A binder for this site on the bacterial DUF1830 domain-containing protein had to solve a mixed chemical problem. The strands set charged side chains beside aliphatic and aromatic ones, and the neighbouring loops added further nonpolar surface. Covering such a site removes water from hydrophobic groups, which is favorable, but also from polar groups, which then need new partners.

The target sequence was: MSLGCCSYRNDDDRMVILRCFGSDGFYLERVIFPFEVLNFVAPPEAEVEIWSHSIGSPELVATHPIRELVAPEPAELVNSN

The starting binder, a 122-residue nanobody, was: EVQLVESGGGVVQPGGSLRLSCAASGFTLSDHFTYWYRQAAGIERELIASITTGGNINYVDSVKGRFTISRDNSENTMYLQMNSLRAEDTGLYYCAAARLRGPDSDRSEFYWGQGTLVTVSS

A model of the two together, with the target as the first chain:
């Protein structure tokens, strides 16, 4: 499984939930706080869902294939260990 | 009946600690994204901590290293341990829970608690 560096920026003043589905059971879910960037790794075939909510029920607001989120350079300089 | 009930708020001196509880009834808390928000007077509610359904935790920068969110699935309860409290932490603290539509649920859910007051003053 080849994993690529990816980045997603929440440009909104409300949180979003990122869910990422890949082959072979790859799954990632993260809460992204307002105006923050999530840096993550994912396989190239993965699909990303963006769910948004503030005071009401969550709703799906976007989907992205991973190729649209591939970072030109990794934002993370060092291994997270 | 679905309910989230916060407790544990109170008055504390700067540098002190409090532990907030959020007890859920009418649904299983571990199936939900769970959150703590706070609201100071005259300001919109601010998300300060979250746990995903899979247990991934995030905090707003202003509380990192001071606050710890946790969940006890056997008690259907979420907690917020608040250490090194500052005057600017004063406010109403709300818990919230959300569930996305998916194979196990045909509807999205979002619930709020009623809040518990935290006052940090000398």
């Amino acid at each position: 499984m080849s994993l690529g560096c990816c980045s997603y920026r929440n440009d909104d003043d409300r949180m979003v939930i990122l869910r990422c589905f890949g082959s072979d059971g790859f799954y990632l879910e993260r809460v992204i706080f307002p105006f923050e960037v999530l840096n993550f790794v994912a396989p190239p075939e993965a699909e990303v869902e963006i769910w948004s909510h503030s005071i009401g029920s969550p709703e799906l607001v976007a989907t992205h294939p991973i190729r649209e989120l591939v970072a030109p350079e990794p934002a993370e300089l060092v291994n997270s260990n | 009946e679905v309910q989230l009930v916060e407790s544990g708020g109170g008055v504390v001196q700067p540098g002190g600690s409090l532990r907030l509880s959020c007890a859920a009834s009418g649904f299983t808390l571990s199936d939900h994204f769970t959150y703590w928000y706070r609201q100071a007077a005259g300001i919109e509610r601010e998300l300060i901590a979250s746990i995903t359904t899979g247990g991934n935790i995030n905090y707003v920068d202003s509380v990192k290293g001071r606050f710890t969110i946790s969940r006890d699935n056997s008690e259907n309860t979420m907690y917020l341990q608040m250490n090194s409290l500052r005057a600017e932490d004063t406010g109403l603290y709300y818990c919230a829970a959300a569930r996305l539509r998916g194979p196990d649920s045909d509807r999205s859910e979002f619930y709020w608690g009623q809040g518990t007051l935290v006052t940090v003053s000398s």

All structures and binding outcomes described here were computed rather than measured. Residues were numbered sequentially along each chain, without an antibody scheme. Each mutant carried one swap and was compared with the current lead, the best design up to that point, which was initially the starting binder.

The Tyr35 to Met mutant was dropped, as it was predicted to bind worse. In CDR1, the tyrosine had rested against target Met15 and His53 and hydrogen-bonded to that histidine. Methionine kept some nonpolar bulk but had neither ring nor hydroxyl. The mutant could not be placed reliably on the target, so the cost of losing those groups was an inference.

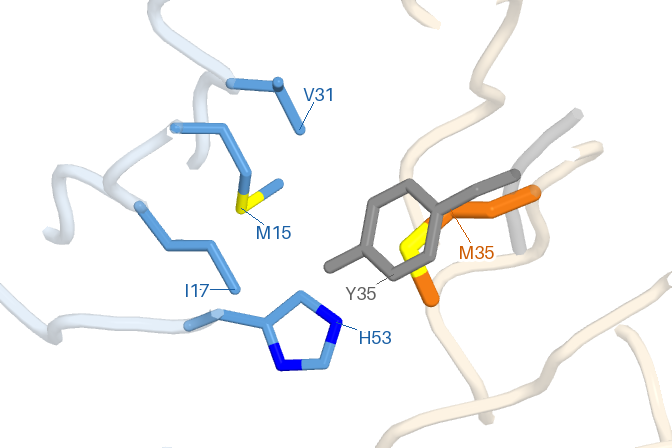
Binder Tyr35 to Met beside target Met15, Ile17, Val31 and His53, with the old side chain gray, the new one orange and target residues blue. The close-ups each come from a single predicted structure, whose polar contacts are dashed; the text follows the consensus of the predictions, so the two can differ.

The affinity of the Thr53 to Leu mutant was estimated to be far lower than that of the current lead. This CDR2 threonine had hydrogen-bonded to target Glu29 through its backbone and its side chain. No dependable complex emerged with leucine, which probably left the carboxylate short of a donor while crowding it with hydrocarbon.

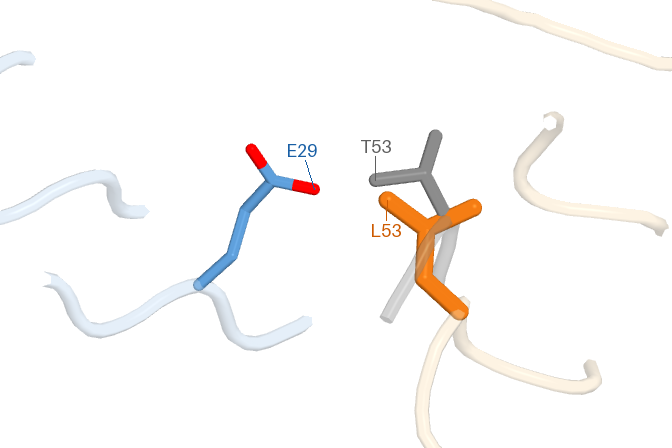
Binder Thr53 to Leu beside target Glu29.

With Tyr35 swapped to Gln, predicted affinity fell sharply. Glutamine could in principle have hydrogen-bonded to target His53, but its flexible amide was a poor replacement for a ring lying against that residue and target Met15. The binding mode became uncertain, suggesting that hydrogen-bonding capacity alone was insufficient here.

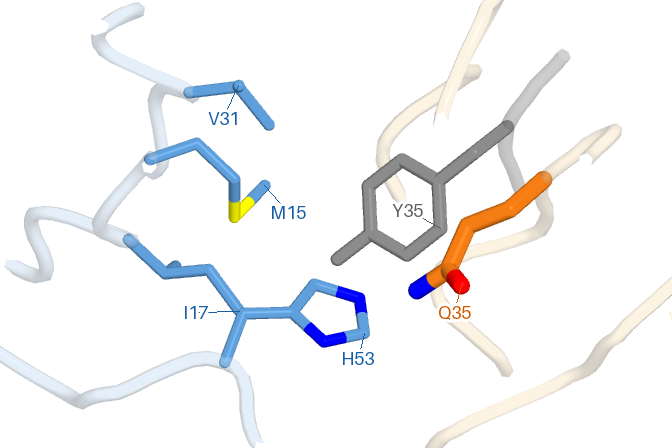
Binder Tyr35 to Gln among target Met15, Ile17, Val31 and His53.

Applied to the current lead, Gly54 to Tyr strongly disfavored modelled binding. The CDR2 glycine had made a backbone hydrogen bond to target Glu29. The mutant had no trustworthy placement, but a long, rigid aromatic side chain may have been hard to accommodate without moving that backbone.

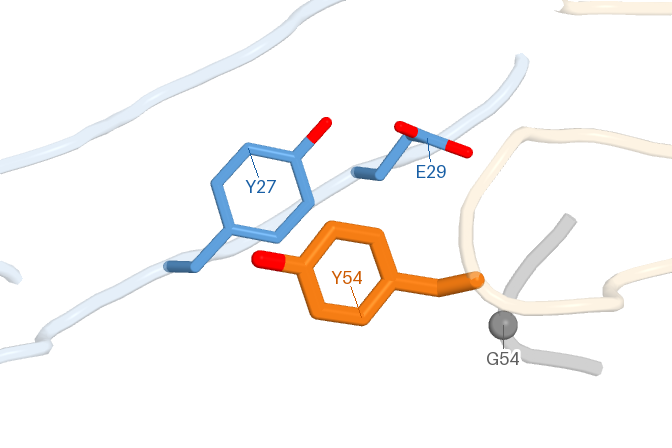
Binder Gly54 to Tyr beside target Tyr27 and Glu29.

After Thr52 to Leu, the binder was expected to bind much more loosely. This CDR2 threonine had hydrogen-bonded to target Glu29 and lain against both it and target Arg30. Leucine's contacts could not be established. As at binder position 53, exchanging a small hydroxyl-bearing residue for a larger hydrocarbon appeared to suit the carboxylate poorly.

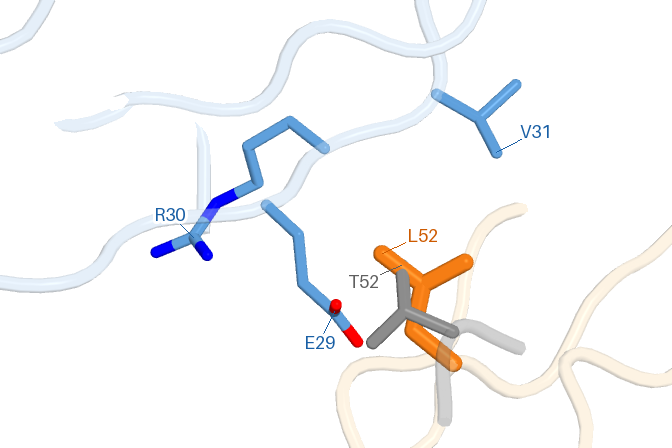
Binder Thr52 to Leu near target Glu29, Arg30 and Val31.

Swapping binder Phe33 to Tyr was predicted to render the nanobody far less potent at binding. The CDR1 phenyl ring had sat against target Ile17, Glu29 and Val31. Although the swap added only a hydroxyl, it left the complex poorly defined. That group may have met a tight space, or lost its water without finding a partner.

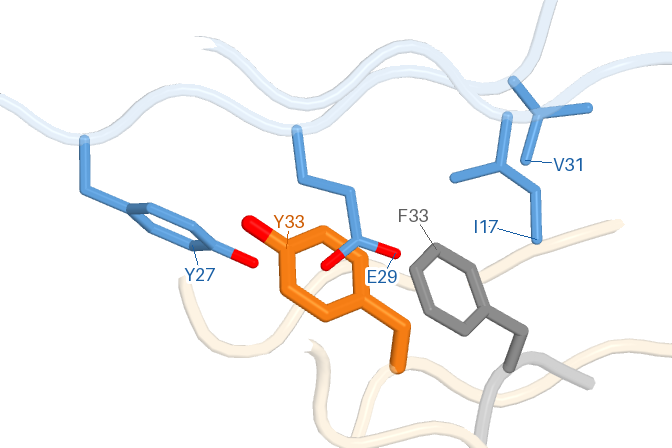
Binder Phe33 to Tyr among target Ile17, Tyr27, Glu29 and Val31.

The binder's Phe33 to Ser mutant was discarded, with much weaker computed binding. No reliable arrangement was obtained, and serine was presumably too short and polar to cover target Ile17 and Val31. Together with the tyrosine result, this pointed to a need for a sizeable, wholly nonpolar side chain.

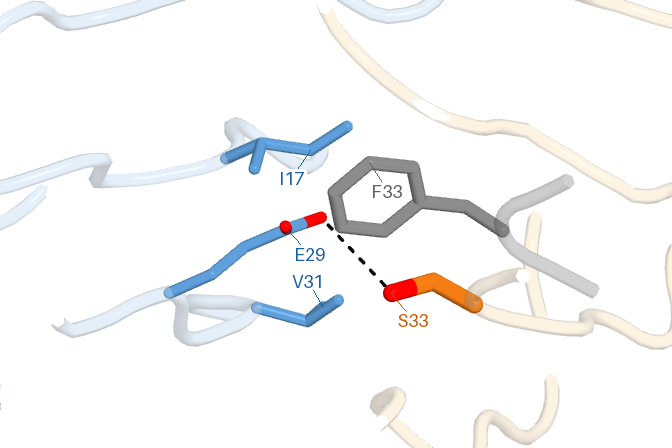
Binder Phe33 to Ser near target Ile17, Glu29 and Val31.

For the Phe110 to His mutant, estimated affinity lay far below that of the current lead. This CDR3 phenylalanine had leaned on a target loop at His53, Ile55 and Gly56. Histidine retained a flat ring, yet its position in the complex was uncertain. Its smaller size and greater polarity probably made it a poorer cover for the loop.

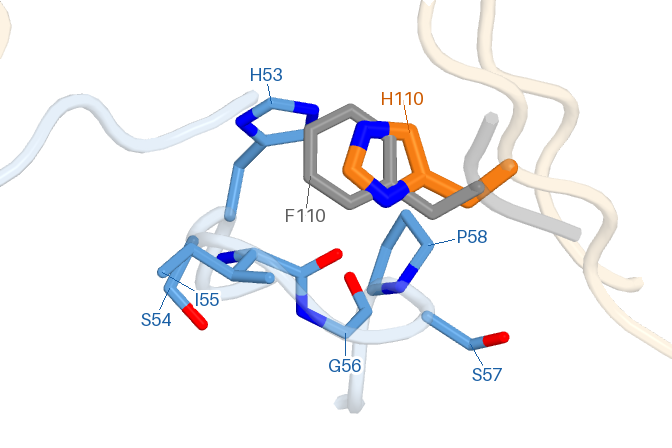
Binder Phe110 to His beside the target loop from His53 to Pro58.

When Phe110 was swapped to Gln, modelled affinity decreased steeply. The ring's contacts with target His53, Ile55 and Gly56 had no dependable counterpart in the mutant. A flexible amide is costly both to immobilize and to remove from water, which could account for the loss.

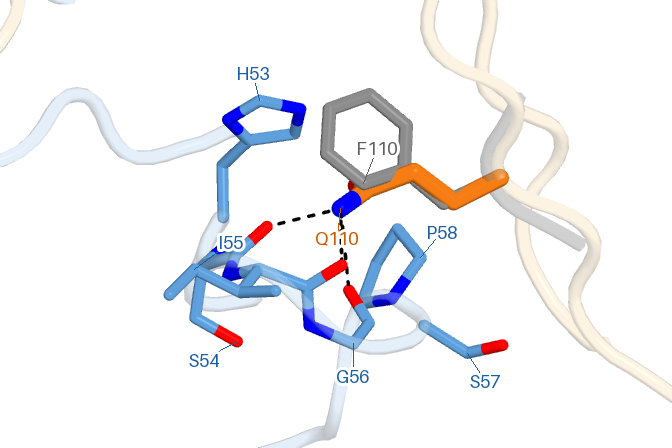
Binder Phe110 to Gln with target residues His53 through Pro58.

Introducing Phe110 to Thr was calculated to disfavor binding heavily. Threonine offered a methyl group but probably lacked the reach to span target His53, Ile55 and Gly56, and the mutant found no convincing fit. All three replacements were consistent with this loop preferring a broad hydrophobic face.

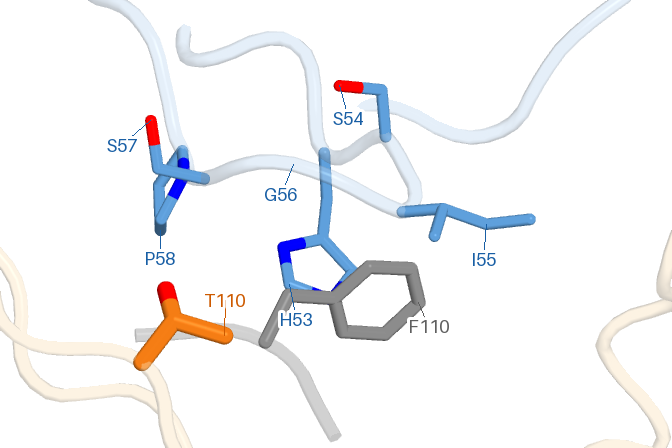
Binder Phe110 to Thr alongside the target segment from His53 to Pro58.

Following Leu100 to Phe, the binder was predicted to hold the target far more loosely. The CDR3 leucine had nestled among target Ile17, Arg19, Trp51 and Pro58. Phenylalanine preserved hydrophobicity but yielded no well-defined complex, so the likely difficulty was shape, with a wide, flat ring replacing a compact branched chain.

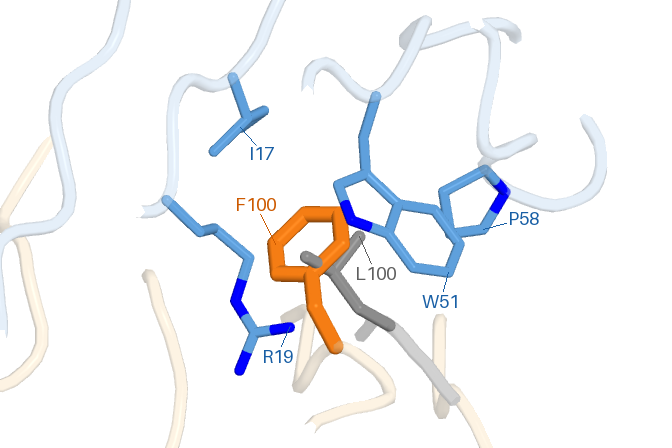
Binder Leu100 to Phe among target Ile17, Arg19, Trp51 and Pro58.

Tyr35 to Thr made the nanobody a much less potent binder in the predictions. Its contacts were unresolved, but a hydroxyl so close to the backbone was unlikely to reach target His53, and little remained to cover target Met15. Methionine's milder penalty suggested that nonpolar length partly substituted for the ring.

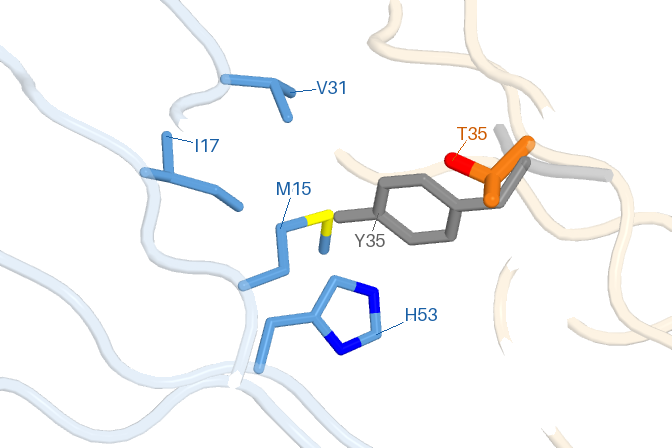
Binder Tyr35 to Thr near target Met15, Ile17, Val31 and His53.

The Ser50 to Phe mutant was set aside, being predicted to bind far worse. The small CDR2 serine had already touched target Val31, leaving perhaps too little room for a phenyl ring. Crowding was therefore plausible despite the hydrophobic neighbour, although the mutant gave no reliable structure of the complex to confirm it.

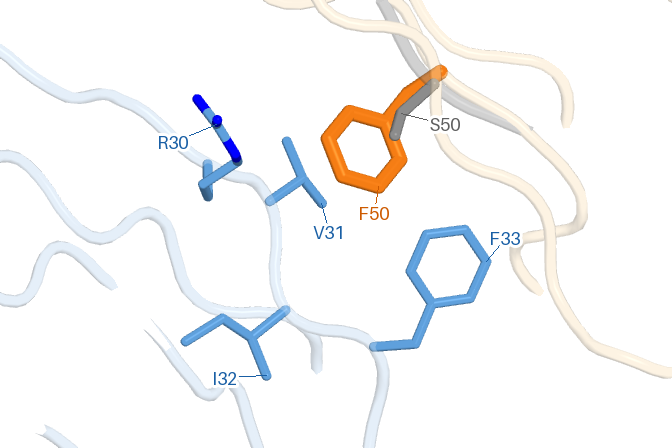
Binder Ser50 to Phe, laid onto the earlier design's pose, with target Arg30, Val31, Ile32 and Phe33.

The Asn58 to Glu mutant had a higher estimated affinity than the current lead. In CDR2, asparagine had hydrogen-bonded to the backbone of target Val31 and rested against target Phe33. Glutamate kept the ring contact but lost the hydrogen bond, so the contacts did not explain the gain. Longer-range attraction to target Arg30 was possible, though no salt bridge appeared in this mutant. Glu58 was carried forward.

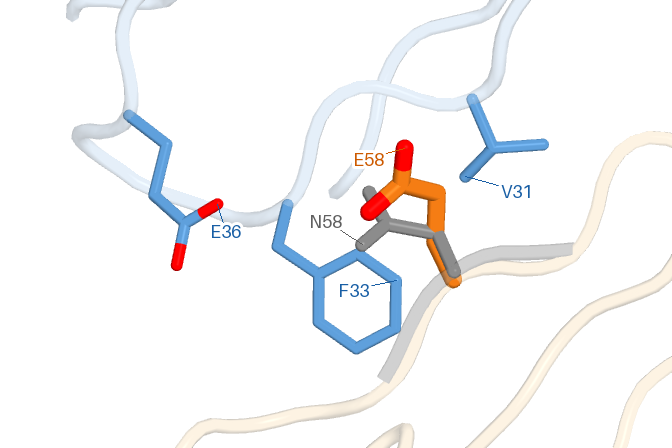
Binder Asn58 to Glu near target Val31, Phe33 and Glu36.

With Gly54 swapped to Ile, predicted affinity increased over the current lead. Isoleucine preserved the backbone hydrogen bond to target Glu29 and added packing against target Tyr27 and Glu29. Elsewhere, binder Thr53 settled against target Glu29, and binder Glu58 formed a salt bridge with target Arg30. An aliphatic side chain apparently filled available space and adjusted how CDR2 sat. It may have fitted where tyrosine's ring did not, although tyrosine had been tried without Glu58. The current lead now carried Ile54 and Glu58.

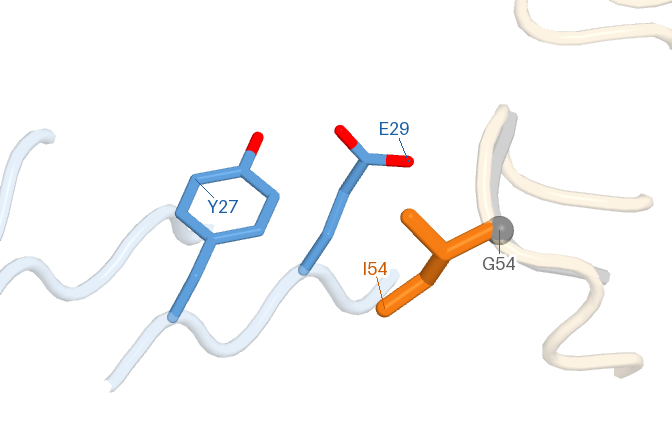
Binder Gly54 to Ile beside target Tyr27 and Glu29.

Applied to this lead, Ser108 to Tyr greatly disfavored computed binding. The CDR3 serine had hydrogen-bonded to the backbone of target Pro58. Tyrosine carried its hydroxyl much farther out, and the mutant could not be positioned with confidence. The ring probably disrupted that close approach or crowded the target loop.

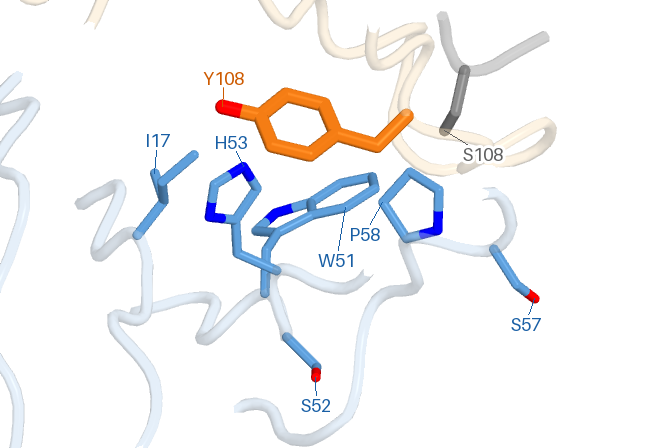
Binder Ser108 to Tyr with target Ile17, Trp51, Ser52, His53, Ser57 and Pro58.

After Ile54 to Leu, the binder was expected to bind about as before. Leucine likewise lay against target Tyr27 and Glu29 and kept the backbone hydrogen bond to the latter. Binder Thr53 lost its packing against target Glu29 at no evident cost. The exact branching at binder position 54 thus seemed unimportant, and the current lead retained isoleucine.

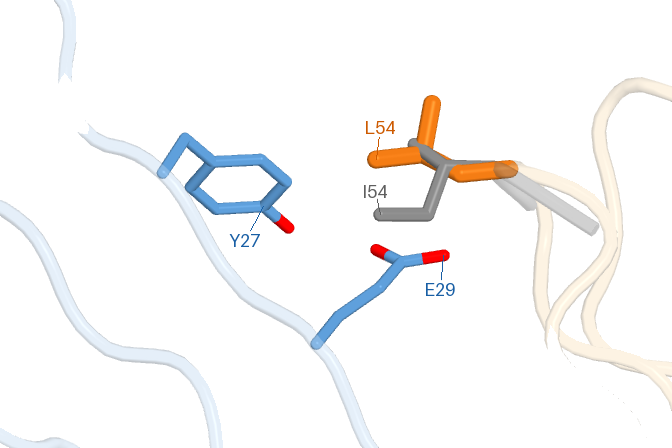
Binder Ile54 to Leu beside target Tyr27 and Glu29.

Arg99 to Ile was predicted to leave the nanobody far less potent at binding. This CDR3 arginine had only grazed target Pro58, and the mutant's binding mode was uncertain, so direct contacts did not account for the loss. A beta-branched hydrophobic residue may have altered the loop that presented binder Leu100 and Phe110.

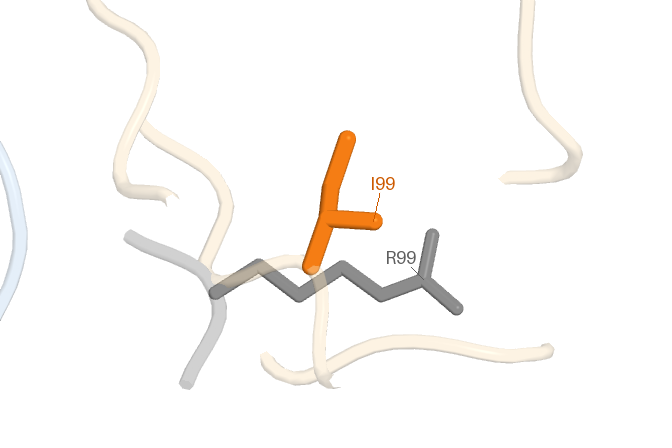
Binder Arg99 to Ile, with no target residue close enough to be drawn.

The best design overall combined Asn58 to Glu with Gly54 to Ile. It was predicted to bind far better than the starting binder, and its interface was modelled with confidence.

Its sequence was: EVQLVESGGGVVQPGGSLRLSCAASGFTLSDHFTYWYRQAAGIERELIASITTIGNIEYVDSVKGRFTISRDNSENTMYLQMNSLRAEDTGLYYCAAARLRGPDSDRSEFYWGQGTLVTVSS

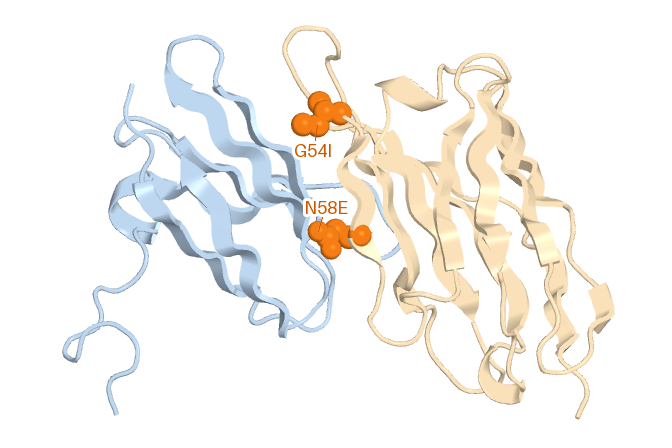
The whole final complex, with the target pale blue, the binder pale orange and the changed binder side chains, Ile54 and Glu58, as orange spheres.

Taken together, the predictions favored closely fitted nonpolar side chains surrounding a hydrogen-bonded target Glu29. On the binder, they favored phenylalanine at 33 over target Ile17 and Val31, tyrosine at 35 against target Met15 and His53, leucine at 100 beside target Trp51, and phenylalanine at 110 on the target loop around Ile55. Small hydroxyl-bearing residues suited the polar contacts, with binder Thr52 and Thr53 engaging target Glu29 and binder Ser108 engaging the backbone of target Pro58. Predicted binding also benefited from isoleucine or leucine at binder position 54, against target Tyr27, and from glutamate at binder position 58, near target Arg30 and Phe33.

The predictions disfavored smaller or more polar replacements for the binder's rings at 33, 35 and 110, leucine in place of the threonines at 52 and 53, and aromatic bulk at 50, 54, 100 or 108. They also favored keeping binder Arg99 over isoleucine, a reminder that a residue with little direct contact was not necessarily free to change.